Changing a minibinder one residue at a time

The target is a HEAT repeat domain-containing protein from Chloroflexota.

Target sequence: MPEFNEEANKYDELKKMANIATDLQLSGKIRVQAINLLGDMATHESLLVLLNLAANDKLPIEERDLALKRAREIIKKGR

Starting binder sequence: SSWAREFLRVLRSIPPDADGLIYELAEVFVEFTEGRDEEAREAFLERLKASDSPVLRKFAREAEEIIAAQ

The two are predicted to dock like this:
């Protein structure tokens, strides 16, 4: 259990989900799964990723909307 | 303020006919700014209502409606 790898693991997972969520070669179902996992991470960093997805005009409107809904949930939890 | 810059960046990316996206961003904005500097929030929305961008004006009106409904 290498504790010194905890931040690197979280960063790797964040980057992986962000890459999947922006990959238009993948199905929308898979991108939606990545967006939902980013929402479940519920960290300051995953919130920033979700807001960047909402700003990504290459994504379908429905996926940008989902990113905003998950972002709002993270903000609400931090209250 | 840094949050204003971030919200403007997202707003600039929204097509004029994406009413649902504008509304959802307004929900995020109200949730994010609640309990923060209300004067800055009010001033930001007043500035957006005066914008010659229809997206910014619509966002500001949606945000004000959400605030009023609380």
């Amino acid at each position: 259990m290498p504790e010194f790898n905890e931040e690197a693991n979280k960063y790797d997972e964040l980057k992986k989900m962000a890459n999947i969520a922006t990959d238009l070669q993948l199905s929308g179902k898979i991108r939606v799964q990545a967006i939902n996992l980013l929402g479940d991470m519920a960290t300051h960093e995953s919130l920033l990723v979700l807001l960047n997805l909402a700003a990504n005009d290459k994504l379908p409107i429905e996926e940008r909307d989902l990113a905003l809904k998950r972002a709002r949930e993270i903000i609400k939890k931090g209250r | 303020s840094s949050w204003a810059r971030e919200f403007l960046r997202v707003l600039r990316s929204i097509p004029p006919d994406a009413d649902g996206l504008i509304y959802e961003l307004a929900e995020v904005f109200v949730e994010f700014t609640e309990g923060r500097d209300e004067e800055a929030r009010e001033a930001f929305l007043e500035r957006l209502k005066a914008s010659d961008s229809p997206v910014l004006r619509k966002f500001a009106r949606e945000a004000e409606e959400i605030i009023a409904a609380q």

Every structure and binding outcome described here comes from computational prediction, not from measurement.

Each mutant is compared with the parent sequence, meaning the best design so far. The first changes I to M at position 14, in a binder loop where isoleucine only grazes target R64. This mutant is predicted to associate with the target far more readily, and it becomes the parent sequence. M14 brushes both R64 and L68 of the target. Its flexible side chain may fit the edge of the interface better, though such light contacts hardly explain so large a gain.

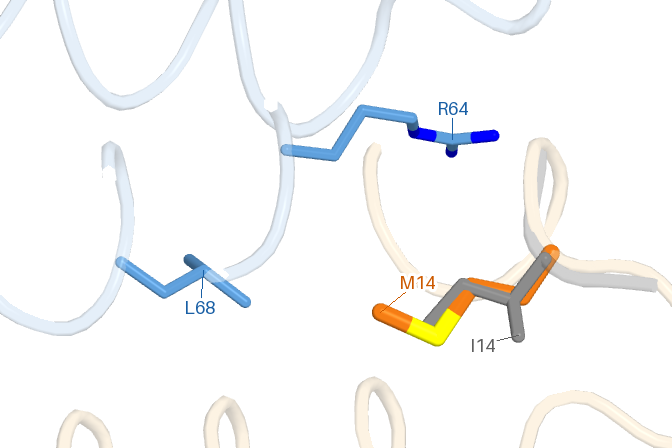
I to M at position 14, with the old side chain in gray, the new one in orange, and target R64 and L68 in blue. Each close-up shows one of several predicted models, with close polar atoms joined by dashes; the text follows the consensus of the predictions, so the two can differ.

The next mutant changes R to E at position 36, a loop site with no lasting contact with the target. This pushes predicted binding sharply downward, so R36 stays. The glutamate finds no steady partner on the target either, which leaves the loss unexplained by contacts. Reversing the charge might disturb the binder's own structure.

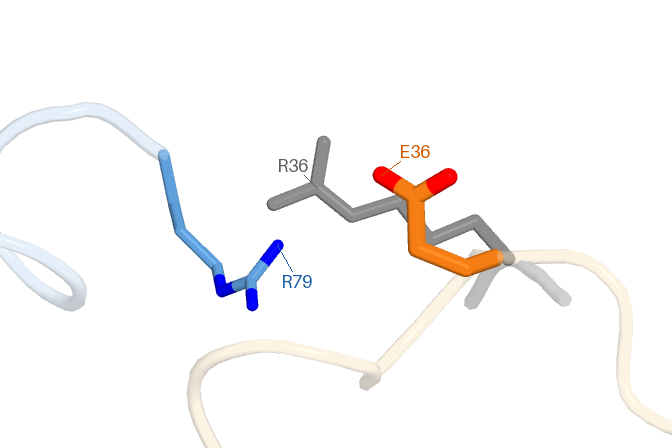
R to E at position 36, shown with target R79.

In the binder's second helix, L to K at position 25 replaces a leucine that rests against target L68. When this change is modeled, the complex is strongly destabilized, and the leucine is kept. The binder sits differently on the target, and K25 makes no consistent contact with it. A charged amine is probably a poor substitute where two nonpolar side chains meet.

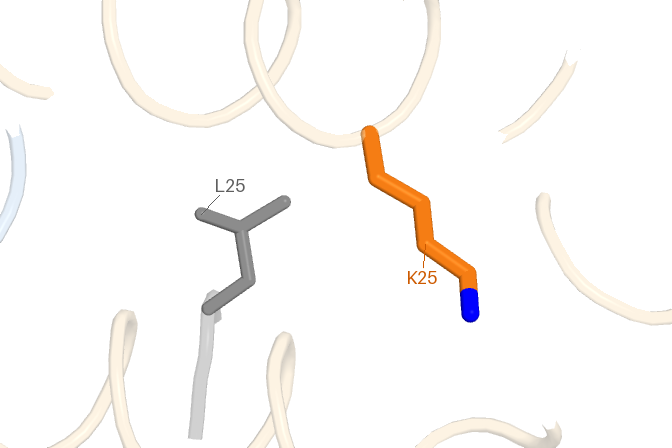
L to K at position 25, with the parent binder laid onto the mutant's pose and no target residue near enough to draw.

One turn back along that helix comes L to Q at position 21. The leucine lies against target I61, R64 and D65. The mutant is expected to associate far less readily than the parent sequence and is set aside. It has no reliable placement on the target, so its contacts cannot be read. The polar amide likely suits I61 and the carbon stem of R64 less well than leucine does.

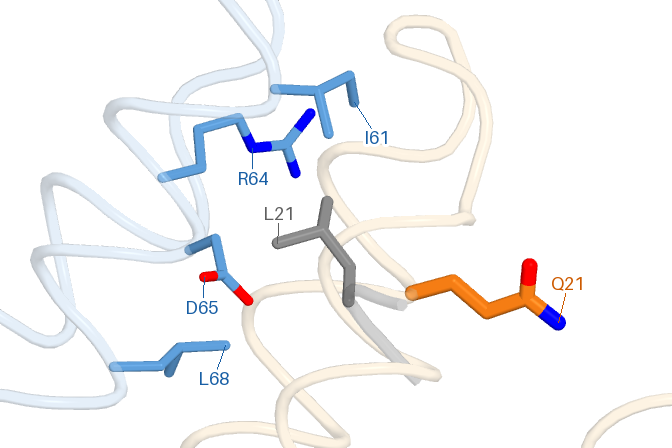
L to Q at position 21, laid onto the parent's pose, with target I61, R64, D65 and L68.

In the first helix, V to N at position 10 alters a valine that nestles against target A54 and A55. Predicted binding drops steeply, and V10 remains. The binder adopts another pose, in which N10 has no steady hold on the target. Alanine side chains offer only methyl groups, so an amide here would probably shed water without gaining hydrogen bonds in return.

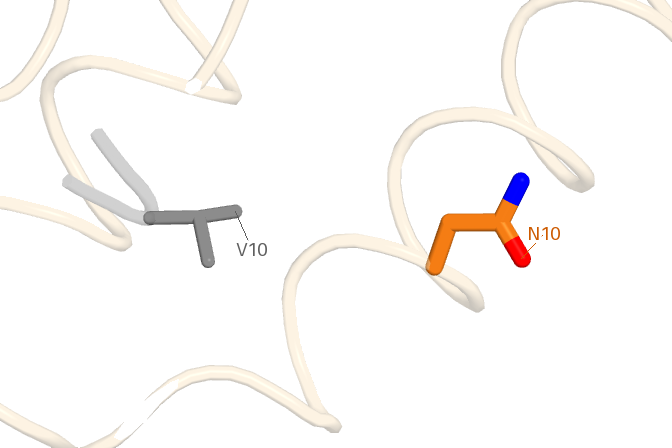
V to N at position 10, with the parent binder laid onto the mutant's pose and no target residue within drawing range.

Another mutant changes E to Q at position 24, in the second helix. The glutamate leans on target L68 and K69 and lies close to the like charge of target D65. Once the change is modeled, the complex is much less stable, so it is not adopted. Q24 touches L68 but no longer K69, and binder E31 loses its salt bridge to target R72. Any relief from charge repulsion seems to be outweighed by these losses.

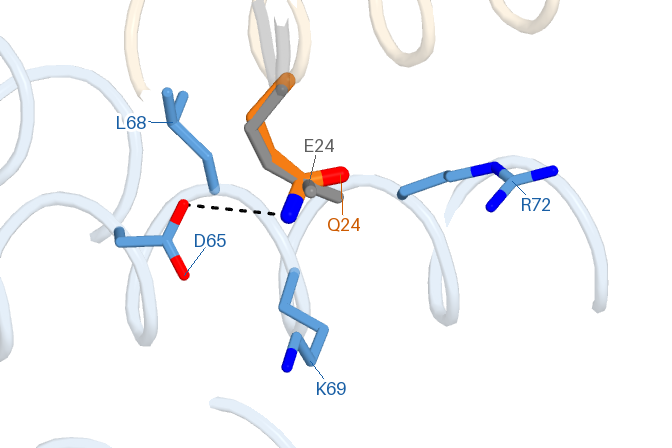
E to Q at position 24, shown with target D65, L68, K69 and R72.

S to Q at position 13 lengthens a side chain in the first helix. The serine sits against target A55 and hydrogen bonds to its backbone, while also bonding to target R64 through both its own side chain and backbone. The mutant is predicted to bind far less readily, and S13 is retained. No dependable bound arrangement emerges. Glutamine can form hydrogen bonds too, but it is probably too long to make them at such close quarters.

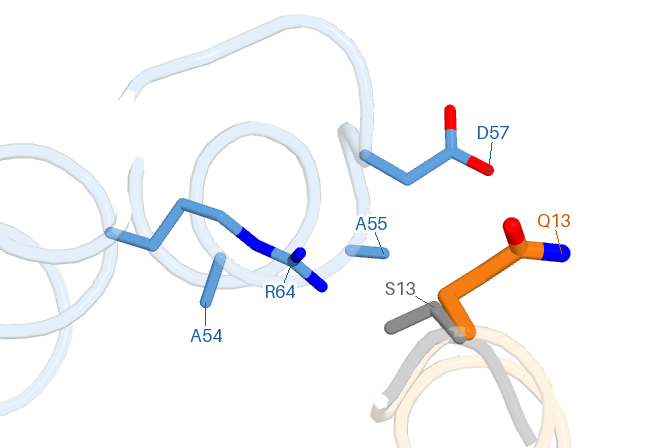
S to Q at position 13, shown with target A54, A55, D57 and R64.

L to R at position 21 revisits the leucine that covers target I61, R64 and D65. This drives predicted binding far downward, and the parent sequence stands. The binder cannot be placed with confidence. Arginine could in principle pair with D65, but it also brings a positive charge toward R64. Together with the glutamine mutant, this suggests that the site needs a nonpolar side chain despite its charged neighbors.

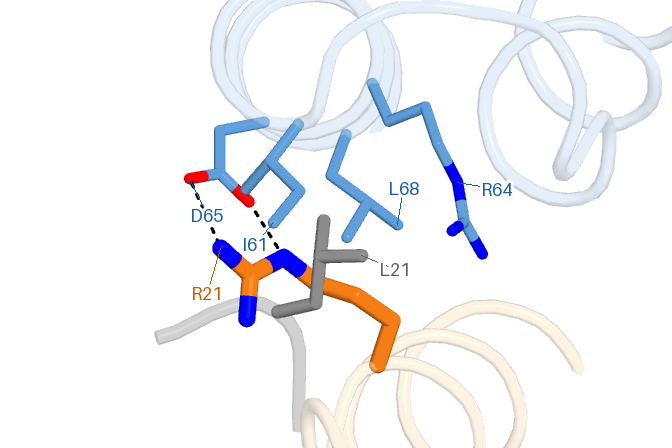
L to R at position 21, shown with target I61, R64, D65 and L68.

R to Y at position 9 replaces a first-helix arginine that hydrogen bonds to target N52. When the tyrosine is modeled, the complex is destabilized, so R9 stays. Y9 rests on target A55 instead, and binder E24 gains a salt bridge to target K69. These new contacts apparently do not make up for the lost bond to N52.

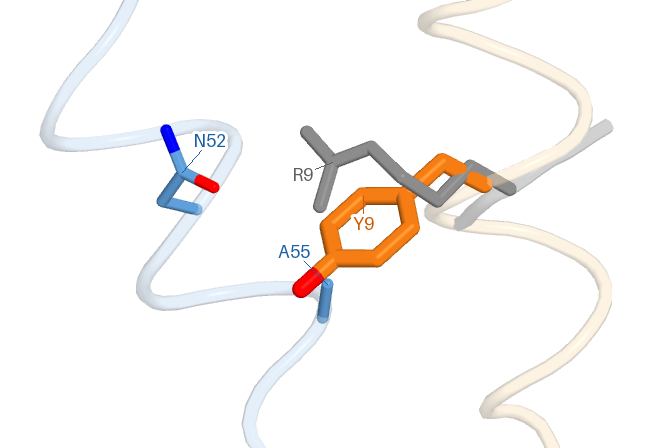
R to Y at position 9, shown with target N52 and A55.

V to A at position 28 trims a second-helix residue that fits against target L68 and R72. The mutant is computed to associate much less readily than the parent sequence and is dropped. Its position on the target is uncertain. Alanine is still nonpolar, so the likely problem is size: it cannot fill the space that valine occupies.

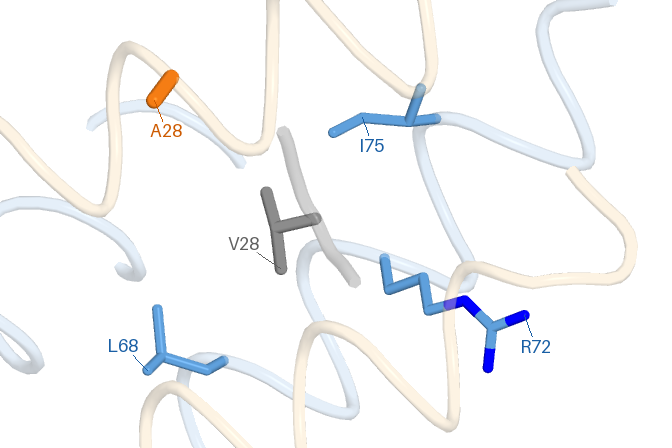
V to A at position 28, laid onto the parent's pose, with target L68, R72 and I75.

Next door, E to Y at position 27 replaces a glutamate that lies along target R72 and forms a salt bridge with it. The change sends predicted binding sharply down, so E27 is kept. Y27 still touches R72 but cannot pair with its charge. Binder E24 now bridges to R72 and binder F32 reaches target L47, while binder E31 loses its contact with target I75 and its salt bridge to target R79. The original arrangement of charge pairs appears to suit the target better.

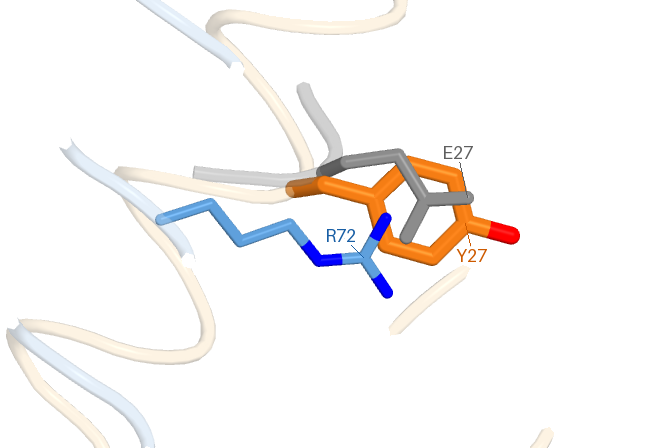
E to Y at position 27, shown with target R72.

F to Y at position 32 adds a hydroxyl to a second-helix ring that rests on target I75. In the model the complex is destabilized, and F32 remains. Y32 still meets I75, so the contacts do not account for the difference. One possibility is that the hydroxyl is costly to place in nonpolar surroundings.

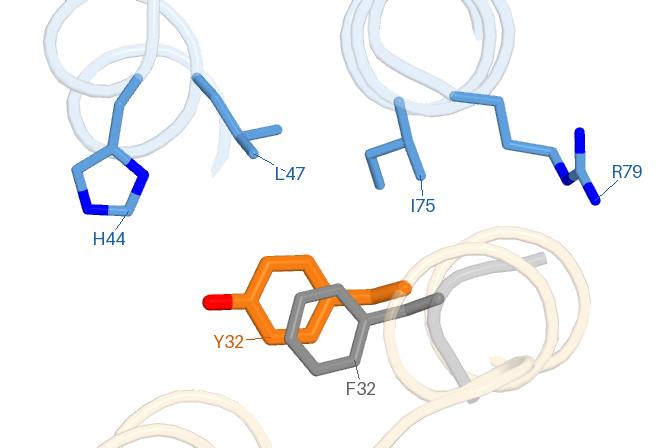
F to Y at position 32, shown with target H44, L47, I75 and R79.

Back in the first helix, E to M at position 6 replaces a glutamate that has no regular contact with the target. This mutant is predicted to associate more readily and becomes the parent sequence, carrying both M6 and M14. M6 settles against target L51. Its long, nonpolar side chain probably extends the interface onto a hydrophobic spot that glutamate leaves unused.

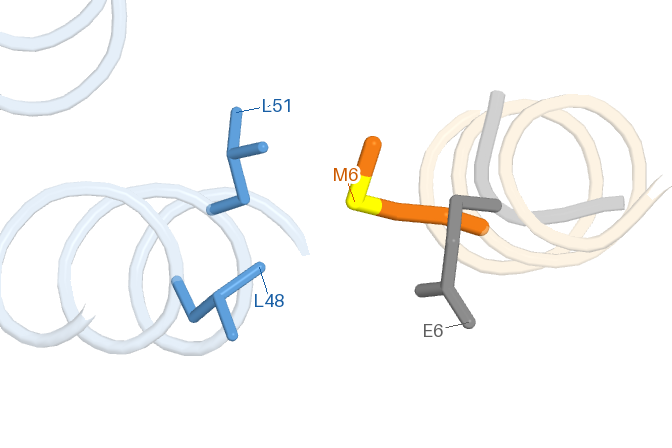
E to M at position 6, shown with target L48 and L51.

E to L at position 31 alters a second-helix residue that touches target R72, I75, K76 and R79. The glutamate forms salt bridges with both arginines, and its backbone hydrogen bonds to R79. The change pushes predicted binding steeply downward and is not kept. No trustworthy pose is found for this mutant. Leucine might suit I75, but it offers nothing to the surrounding positive charges, which is the likely cost.

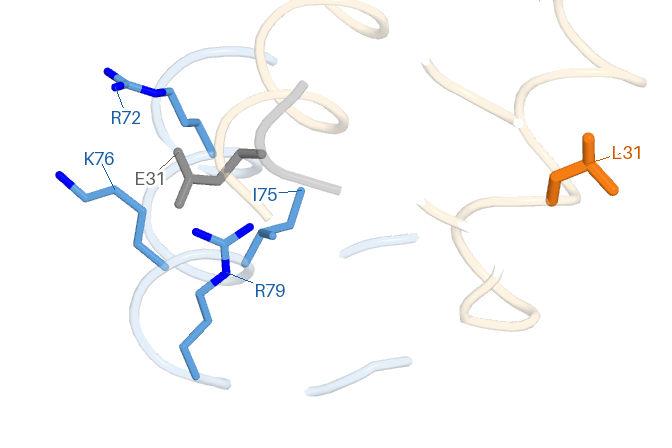
E to L at position 31, laid onto the parent's pose, with target R72, I75, K76 and R79.

L to F at position 25 puts an aromatic ring in place of the leucine touching target L68. When it is modeled, the complex is essentially unaffected, and the parent sequence keeps L25. F25 rests on the same target leucine. Set beside the lysine mutant, this suggests that nonpolar character matters more here than exact shape.

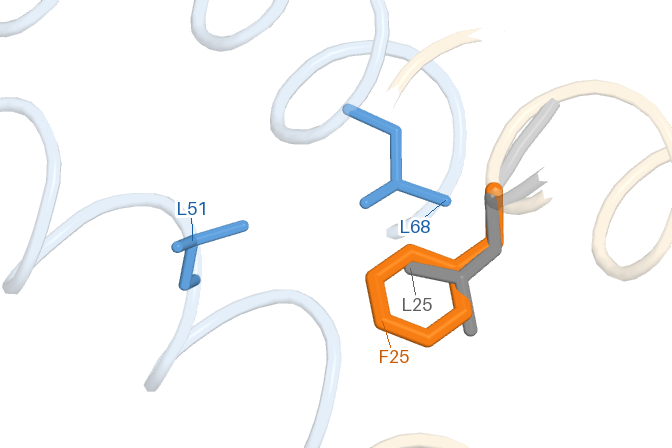
L to F at position 25, shown with target L51 and L68.

E to D at position 34 shortens a loop residue that lies against target R79. The mutant is expected to associate about as readily as the parent sequence, so E34 stays. D34 forms a salt bridge with R79 and hydrogen bonds to it through its own backbone. Both residues sit in loops, where motion and competition from water may leave such bonds worth little.

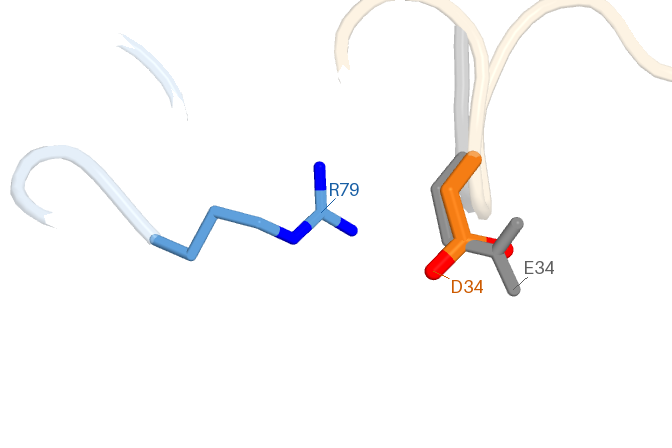
E to D at position 34, shown with target R79.

E to S at position 24 returns to the glutamate that touches target L68 and K69 near the negative charge of target D65. This pushes predicted binding upward, and the change is carried forward. S24 keeps the contact with L68 and hydrogen bonds to both D65 and K69. Glutamine also removes the charge yet fares far worse, albeit in an earlier parent sequence, so neutrality alone is an unlikely explanation. Serine's short reach probably puts its hydroxyl where both partners can use it.

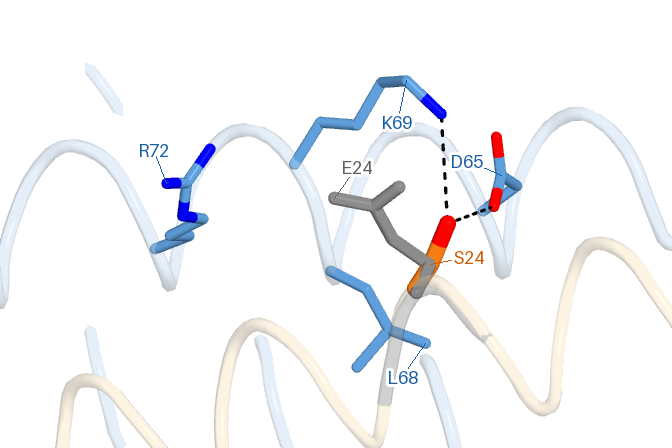
E to S at position 24, shown with target D65, L68, K69 and R72.

The best design overall combines I to M at position 14, E to M at position 6 and E to S at position 24. It is predicted to bind far better than the starting design, and its interface is modeled with confidence.

Final binder sequence: SSWARMFLRVLRSMPPDADGLIYSLAEVFVEFTEGRDEEAREAFLERLKASDSPVLRKFAREAEEIIAAQ

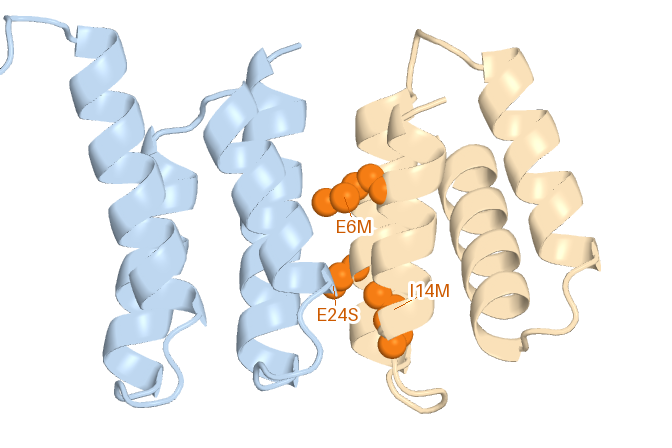
The whole final complex, with the target in pale blue, the binder in pale orange, and the side chains that differ from the start as orange spheres.

For this target, the predictions favor a nonpolar face spread over two binder helices. On the first, M6 covers target L51, and V10 covers target A54 and A55. On the second, L21, L25 and V28 gather around target L68, with phenylalanine an acceptable alternative at position 25, and F32 meets target I75. In the connecting loop, methionine is strongly preferred to isoleucine at position 14 despite its light contacts. Binder P15 rests on target I61, though no mutant tests it.

Around that face, the predictions favor closely matched polar groups. These are arginine at position 9 for target N52, a small serine at position 13 for target A55 and R64, and another serine at position 24 for target D65 and K69. Glutamates at positions 27 and 31 both pair with target R72, and the latter also reaches target K76 and R79.

The predictions disfavor polar or charged side chains at binder positions 10, 21 and 25, a smaller one at 28, glutamine at 13 or 24, tyrosine at 9 or 32, and loss of the negative charge at 27 or 31. They also favor keeping arginine over glutamate at position 36, even though neither makes steady contact with the target.